A phenylalanine near the end of a helix is the landmark of this site on the MGS-like domain of the carbamoyl phosphate synthase large chain from Enterococcus faecalis. The binder is a 122-residue nanobody, numbered sequentially along its chain rather than by an antibody scheme. All structures and binding effects here are computed, not measured, and may be mistaken.

Target sequence: LHLPSYGAVLFTIADETKEEALEIAKRFSAIGYSLVATEGTADFLAKHQLPVKKVTKISNPEGETVLDVIRNGNAQVVISTMDKNRSSANQDGFSIRREAVEHGIPLFTSLDTANAILKVLESRAFTTEAI

Starting nanobody: DVQLVESGGGSVQAGGSLRLSCAASGRTVSDLNVAWFRQAPGKEREFVVAIYGYADVTSYADSVKGRFTISVDNAKDTVYLQMNSLKPEDTAVYYCAAVEAGRRRPGRTVYWGLGTQVTVSS

A model of the two together, with the target as the first chain:
Amino acid sequence: LHLPSYGAVLFTIADETKEEALEIAKRFSAIGYSLVATEGTADFLAKHQLPVKKVTKISNPEGETVLDVIRNGNAQVVISTMDKNRSSANQDGFSIRREAVEHGIPLFTSLDTANAILKVLESRAFTTEAI
Amino acid sequence: DVQLVESGGGSVQAGGSLRLSCAASGRTVSDLNVAWFRQAPGKEREFVVAIYGYADVTSYADSVKGRFTISVDNAKDTVYLQMNSLKPEDTAVYYCAAVEAGRRRPGRTVYWGLGTQVTVSS
């Protein structure tokens, strides 16, 4: 697994896991990554004082969409959780995940896995940039 | 240019405590992310703990969690490592490391101290 040493982390987090994701987002920001998030996730993170760039859902063509971020190389890691009970609300999630995989961007679909990668990144913040 | 000087190492019996200091000069410690690493004889250098500048975010290696505590005295530009409940496997040279805090950028410099010896006897 190749983990980027700098850049942006894209968050798209289902409502039921947003509180858990907050600590993870704080840690990514602290170690020097910028945060990018879809509308509801961005509003939540901004409410908790995190600097975050909001991007729009796939269905809103105005401005930079979440897929544009992935396609243009402006997200180096994707963290995506979905509501297990809202299949229609998850349609953007499937597209985001597919696009990340197609562009070779590390994708984490559980917060436990994201937490594990953070521990690695936090220890590697003090090493040479060849990660 | 940042210089880091460790102190507080020494010999202690298992179960004992030590406090290490890392004094930073050349830059205020609030502008730095600071970590402790350690290296035992014949082993690779391993991560112990880090504190990330303004955010007051800490990350501990599992082997020291609950026993070690990192803290910062900004007025003295010094980072401390309080080591409690020491075990023989904690024996190592402890190194302080720092990077510029904030957004990560390519080519950023990592600053290292010369290390301080900690020996824990059974």
């Amino acid at each position: 697994l190749h983990l980027p040493s700098y850049g942006a982390v894209l968050f798209t987090i289902a409502d039921e896991t947003k509180e858990e994701a907050l600590e993870i987002a704080k840690r990514f920001s602290a170690i020097g990554y910028s945060l990018v998030a879809t509308e509801g996730t961005a509003d939540f993170l901004a409410k908790h004082q995190l600097p975050v760039k909001k991007v729009t859902k796939i269905s809103n063509p105005e401005g930079e969409t979440v897929l544009d971020v992935i396609r243009n190389g402006n997200a180096q890691v994707v963290i995506s959780t979905m509501d297990k009970n809202r299949s229609s609300a998850n349609q953007d999630g499937f597209s985001i995940r597919r696009e990340a995989v197609e562009h070779g961007i590390p994708l984490f679909t559980s917060l436990d896995t994201a937490n594990a990668i953070l521990k690695v990144l936090e220890s590697r913040a003090f090493t040479t940039e060849a990660i | 240019d940042v210089q880091l000087v460790e102190s507080g190492g020494g010999s202690v019996q298992a179960g004992g405590s030590l406090r290490l200091s890392c004094a930073a000069s050349g830059r205020t410690v609030s502008d730095l992310n600071v970590a402790w690493f350690r290296q035992a004889p014949g082993k690779e250098r391993e991560f112990v703990v880090a504190i990330y500048g303004y955010a007051d975010v800490t990350s501990y290696a599992d082997s020291v969690k609950g026993r070690f505590t990192i803290s910062v005295d900004n007025a003295k530009d010094t980072v401390y490592l309080q080591m409690n409940s020491l075990k023989p496997e904690d024996t190592a040279v402890y190194y302080c490391a720092a990077v510029e805090a904030g957004r990560r950028r390519p080519g950023r410099t990592v600053y290292w101290g010369l290390g301080t010896q900690v020996t824990v006897s059974s």

At the outset, that phenylalanine, target F126, lies against binder residues N33, A35, F37, A50, Y52, V99 and V110. Each step mutates the baseline, the best nanobody so far.

## Step 1: V34→F/R108→H

Should V34→F/R108→H be adopted, the target is predicted to be held more tightly. In CDR3, arginine 108 hydrogen-bonds to the backbone of target A125, whereas histidine bonds to that of T127. Position 34 in CDR1 only grazes target F126 with either side chain, and binder R104 loses its contact with target I31 and its salt bridge to E129. Neither mutation can be credited alone, and both enter the baseline.

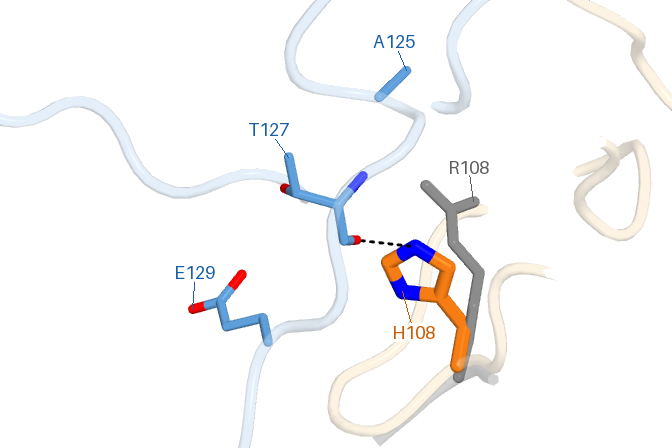
R108→H beside target A125, T127 and E129, with the old side chain gray, the new one orange and the target's residues blue. Throughout, dashed lines are the polar contacts of just the one model drawn; the text counts only contacts that most of the models share.

## Step 2: A35→R/R104→L

Against the target, A35→R/R104→L makes for a far worse predicted binder, with no reliable placement. Arginine may crowd target F126, which the small CDR1 alanine touches. Leucine replaces a CDR3 arginine that lies against target Y6, G32 and A125, and its side chain cannot hydrogen-bond to the A125 backbone. Either mutation could be responsible.

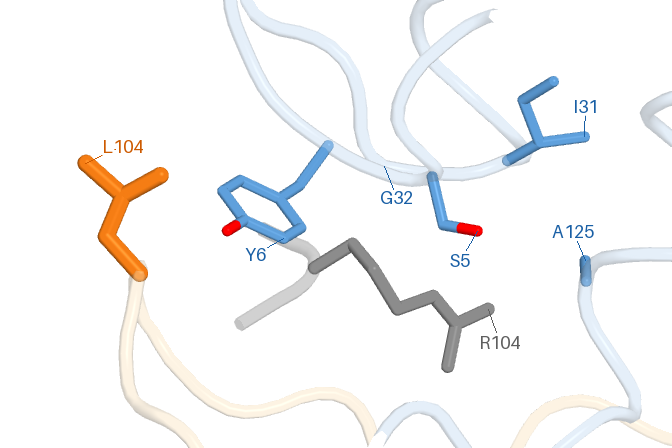
R104→L laid onto the baseline pose, near target Y6, G32 and A125.

## Step 3: R104→K

R104→K is expected to leave the binder gripping less tightly. Lysine forms a salt bridge with target E129 but gives up the arginine's contacts with Y6, G32 and A125. Positive charge alone seems insufficient, and the broad, hydrogen-bonding guanidinium group probably matters.

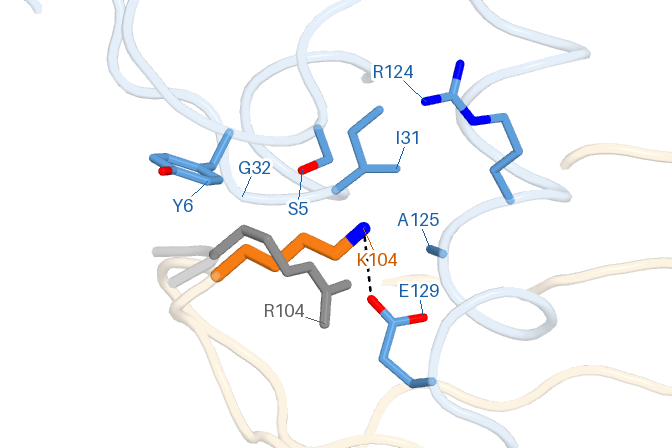
R104→K among target Y6, G32, A125 and E129.

## Step 4: V110→P

V110→P seems not to matter for predicted binding. Proline rests against target F126 from CDR3, as valine does. Binder D62 loses its salt bridge to target K119, while binder K65 no longer sits near that like charge, so the effects may cancel. The baseline keeps valine.

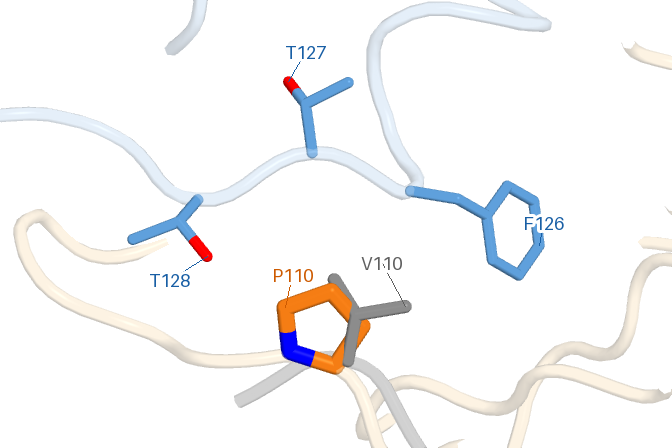
V110→P beside target F126, T127 and T128.

## Step 5: R104→K/R105→I

Should R104→K/R105→I be adopted, the modelled hold will be far weaker. No dependable complex emerges. Lysine 104 is already unfavorable alone, and isoleucine appears to add to the cost, although the faint contact of binder R105 with target Y6 does not explain why.

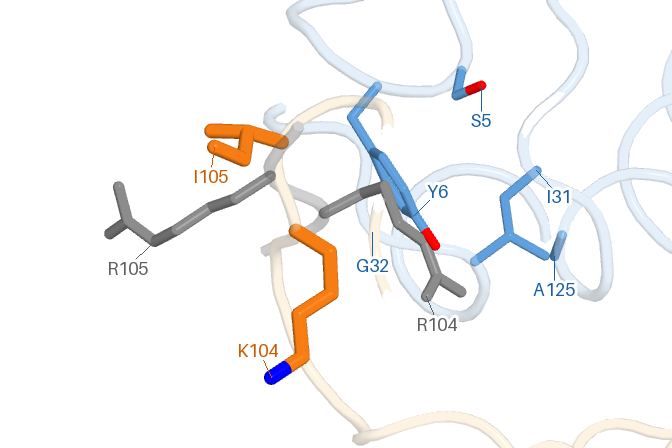
R104→K/R105→I near target Y6, G32 and A125.

## Step 6: S59→G/G102→P

S59→G/G102→P makes for a much poorer binder in the prediction, with its position unresolved. Glycine removes the CDR2 hydroxyl that bonds to target E122. Proline restricts the CDR3 backbone where a flexible glycine skims target G32. Their effects cannot be separated.

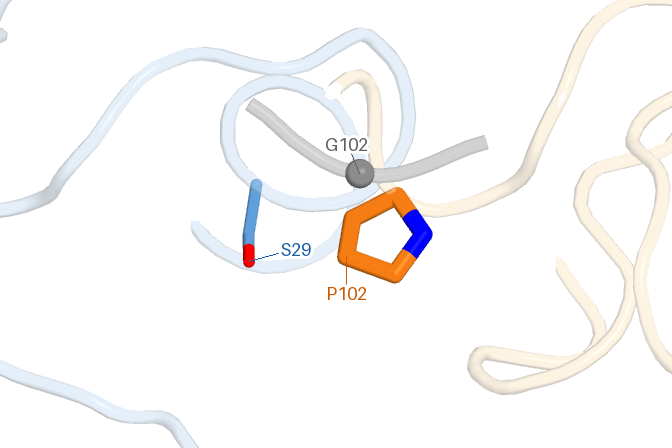
G102→P with target S29.

## Step 7: A97→I

By prediction, A97→I leaves the nanobody binding far less tightly, without a convincing pose. The alanine at the base of CDR3 only just reaches target F126, and there may be no room for a larger, branched side chain.

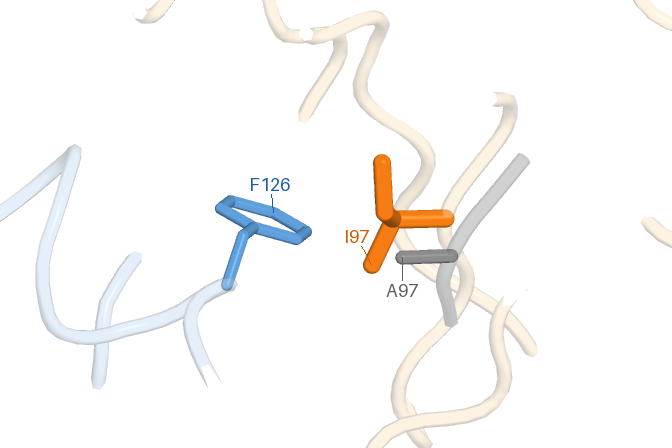
A97→I beside target F126.

## Step 8: S59→T/P106→W

S59→T/P106→W seems to hurt computed binding badly, leaving the docking uncertain. Threonine keeps a hydroxyl but adds a methyl group near target E122. Tryptophan replaces a compact CDR3 proline that leans on target Y6. Added bulk at either position, or an altered loop shape, could be the cause.

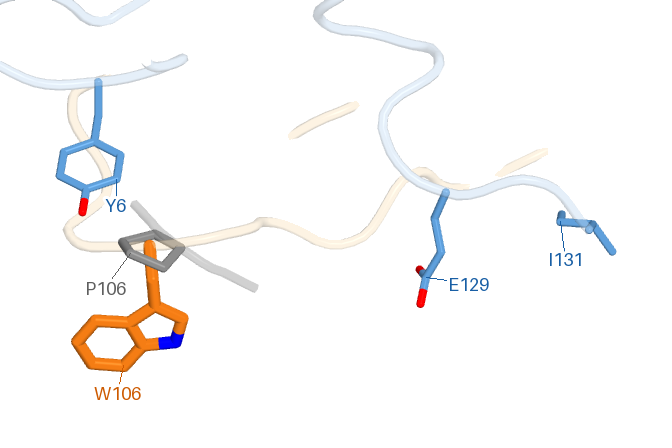
P106→W near target Y6, E129 and I131.

## Step 9: A35→V/Y52→V

With A35→V/Y52→V, the target is expected to be held more weakly. The binder sits differently, though valine 35 still touches target F126. In CDR2, tyrosine 52 spans target A30, I31, E122, A125 and F126 and bonds to the E122 backbone, whereas valine meets only S29. Losing this bridge between two helices is a plausible cause, but it is not tested alone.

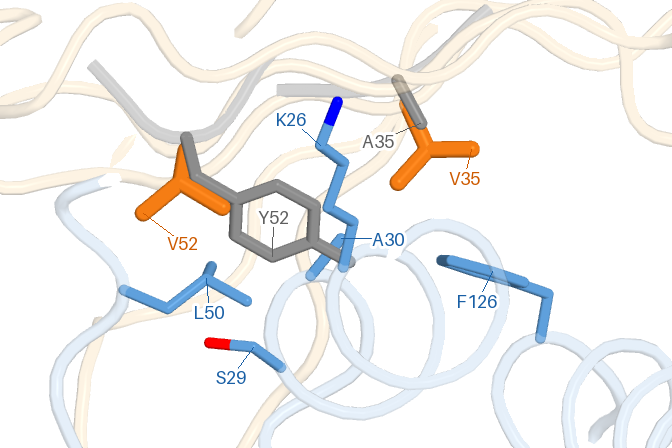
A35→V/Y52→V near target S29, A30 and F126, with the old binder laid onto the new pose.

## Step 10: A35→K/P106→Y

Against the target, A35→K/P106→Y makes for a far worse modelled binder, with no trustworthy arrangement. Lysine would bring length and charge to the nonpolar ring of target F126, while tyrosine replaces the proline against target Y6. Both are plausible liabilities.

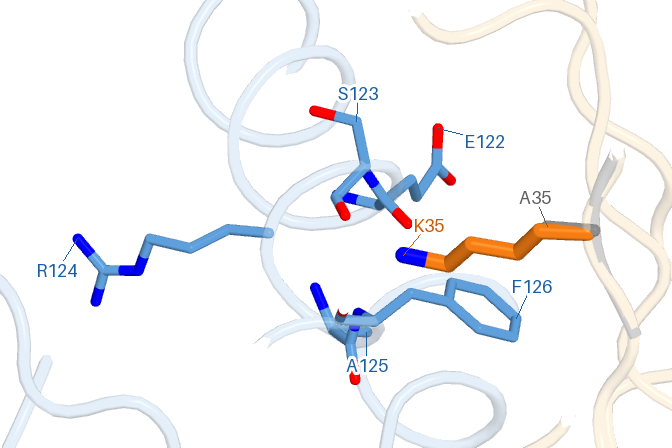
A35→K laid onto the baseline pose, near target E122, S123 and F126.

## Step 11: G53→R/A55→E

G53→R/A55→E is predicted to leave the binder attached more tightly. Both lie in CDR2, where position 53 makes no lasting target contact before or after. Glutamate 55 keeps the alanine's contact with target A30 and adds K26, whose positive charge should suit it.

Binder F37, F47 and Y52 gain contacts with target T127, E122 and R27, respectively. In exchange, Y52 loses target A125 and its bond to the E122 backbone, and binder V57 leaves target A30. Both mutations join the baseline.

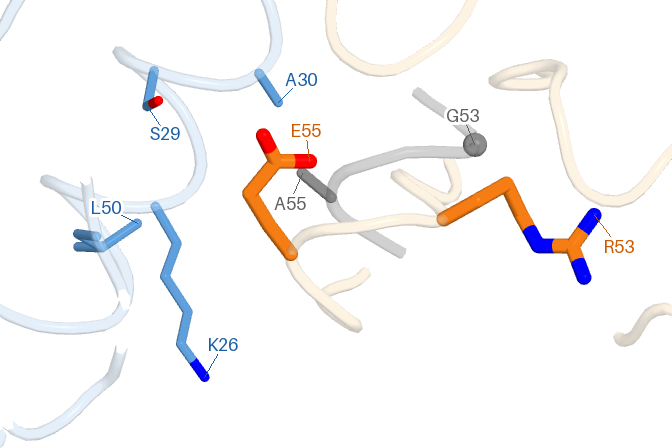
G53→R/A55→E near target K26, S29 and A30.

## Step 12: Y52→Q/V57→L

Y52→Q/V57→L appears very damaging to predicted binding, and no clear pose remains. Glutamine can hydrogen-bond but lacks the ring that covers target R27, A30, I31, E122 and F126. Leucine enlarges a CDR2 side chain already touching target E23 and R27. As in step 9, the lost tyrosine is only a suspect.

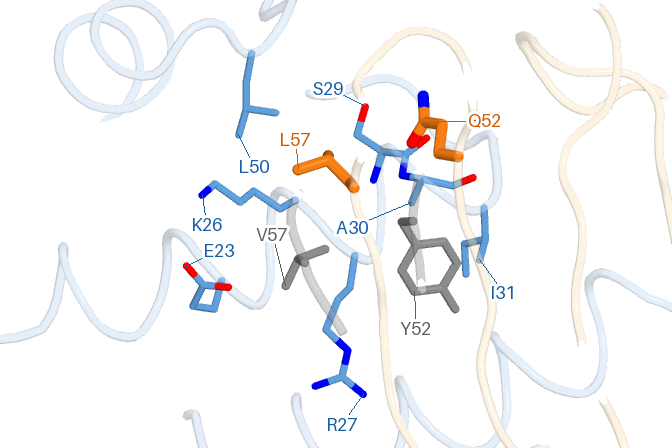
Y52→Q/V57→L beside target E23, R27, A30 and I31.

## Step 13: D56→L/V99→A

Should D56→L/V99→A be adopted, the computed grip will loosen. Valine 99 in CDR3 presses on target F126, which the shorter alanine hardly reaches. This suggests lost nonpolar packing, although position 56 in CDR2, with no steady contact in either form, could act indirectly.

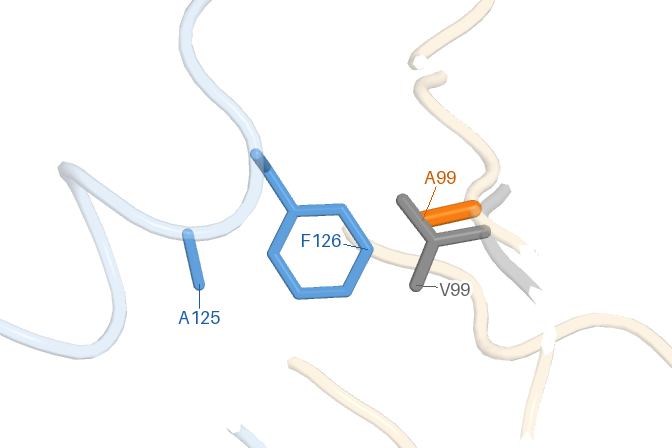
V99→A beside target A125 and F126.

## Step 14: T109→Y

T109→Y makes for a far weaker predicted binder that cannot be placed with confidence. This CDR3 threonine merely brushes target A130, so its contacts do not explain the size of the loss.

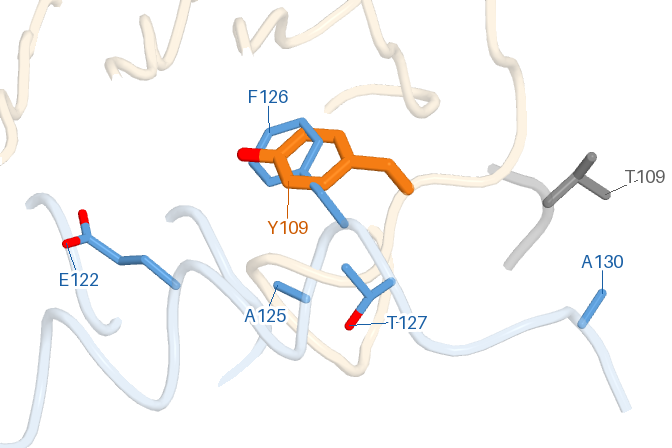
T109→Y laid onto the baseline pose, near target F126, T127 and A130.

## Step 15: E55→A

E55→A is expected to leave the nanobody binding less tightly. Alanine loses target K26 and A30, the pose shifts, and the surrounding contact changes of step 11 reverse. Because binder R53 remains, this isolates a contribution from the glutamate, which seems to set how the binder sits. The baseline keeps it.

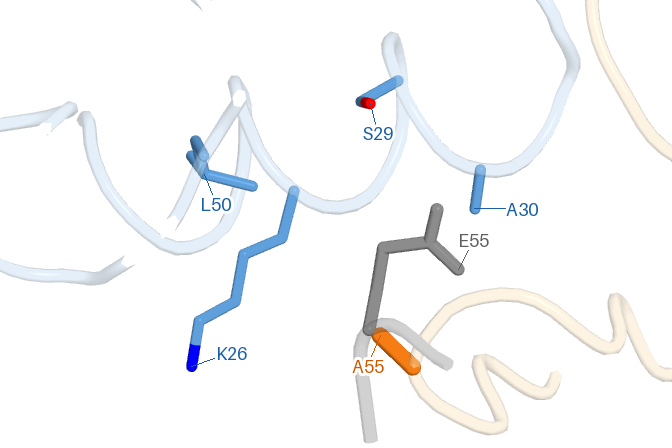
E55→A near target K26, S29 and A30.

## Step 16: V110→P

On the present baseline, V110→P seems to help predicted binding. Proline keeps the valine's contact with target F126 and adds T127. Binder N33 and A97 now close against F126 and framework W112 bonds to its backbone, while binder V57 loses target E23. The same mutation is neutral in step 4, so its benefit apparently depends on the intervening CDR2 changes. It is carried forward.

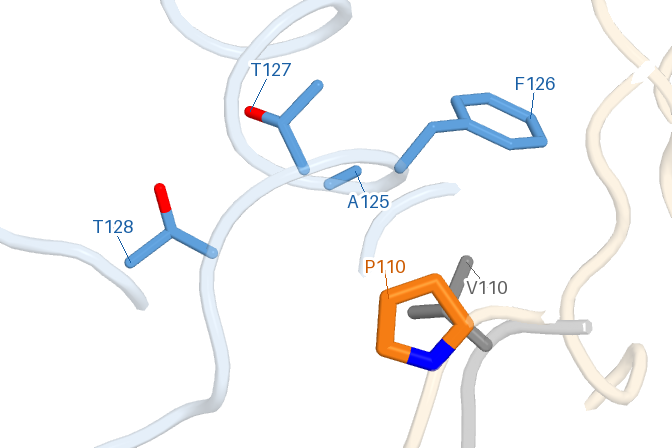
V110→P beside target A125, F126, T127 and T128.

## Step 17: N33→L

With N33→L, the target is predicted to be held far more weakly, in no well-defined pose. The CDR1 asparagine touches target F126. Leucine might seem a natural partner for that ring, but the flat, polar amide may fit better or support the loop.

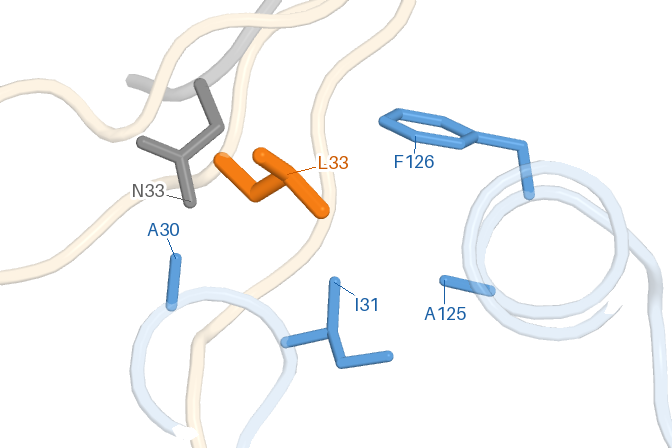
N33→L near target A30, I31 and F126.

## Step 18: E55→L

Against the target, E55→L makes for a much worse computed binder. Leucine still touches target K26 but loses A30. The pose shifts, parting binder F37 from target S123 and T127 and binder F47 from target E122, and new contacts by binder Y52 and Y54 do not compensate. Together with the alanine result, this suggests that the carboxylate matters more than reach alone.

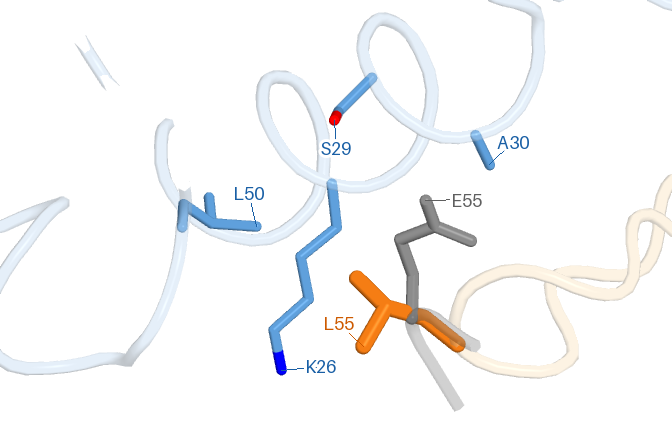
E55→L near target K26, S29 and A30.

## The resulting design

The best design is that of step 16, carrying V34→F/G53→R/A55→E/R108→H/V110→P. It is predicted to bind far better than the starting nanobody, with moderate confidence in its modelled interface.

Final nanobody: DVQLVESGGGSVQAGGSLRLSCAASGRTVSDLNFAWFRQAPGKEREFVVAIYRYEDVTSYADSVKGRFTISVDNAKDTVYLQMNSLKPEDTAVYYCAAVEAGRRRPGHTPYWGLGTQVTVSS

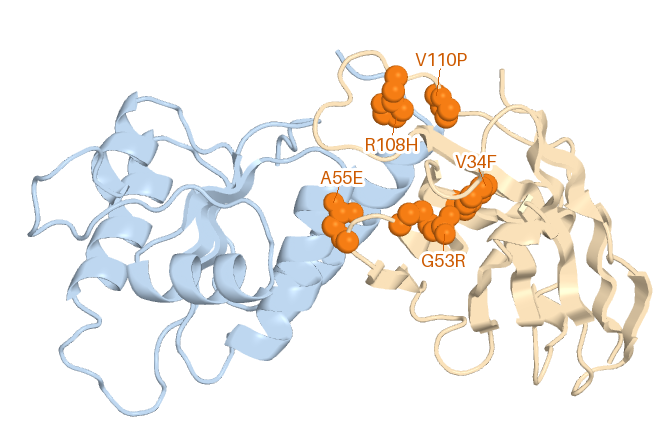
The whole final complex, with the target pale blue, the binder pale orange and the side chains that differ from the start as orange spheres.

## What the target asks of a binder

The predictions favor a close-fitting enclosure for target F126. The binder builds it from small residues at 35, 50 and 97, asparagine at 33, valine at 99, aromatic rings at 37 and 52 and, given the CDR2 changes, proline at 110. They also favor glutamate at 55 beside target K26, tyrosine at 52 across both helices, serine at 59 bonding to target R27 and E122, and arginine over lysine at 104. Single mutations support the choices at binder positions 33, 55, 97, 104 and 110, while the rest depend on paired mutations or contacts alone.

The predictions disfavor leucine at binder position 33, nonpolar replacements at 55, and added bulk at 97 or 109. Less certainly, they discourage long charged side chains at 35, losing the ring at 52, shortening 99 and placing aromatics at 106. Around target F126, they seem to reward fit more than added hydrophobicity.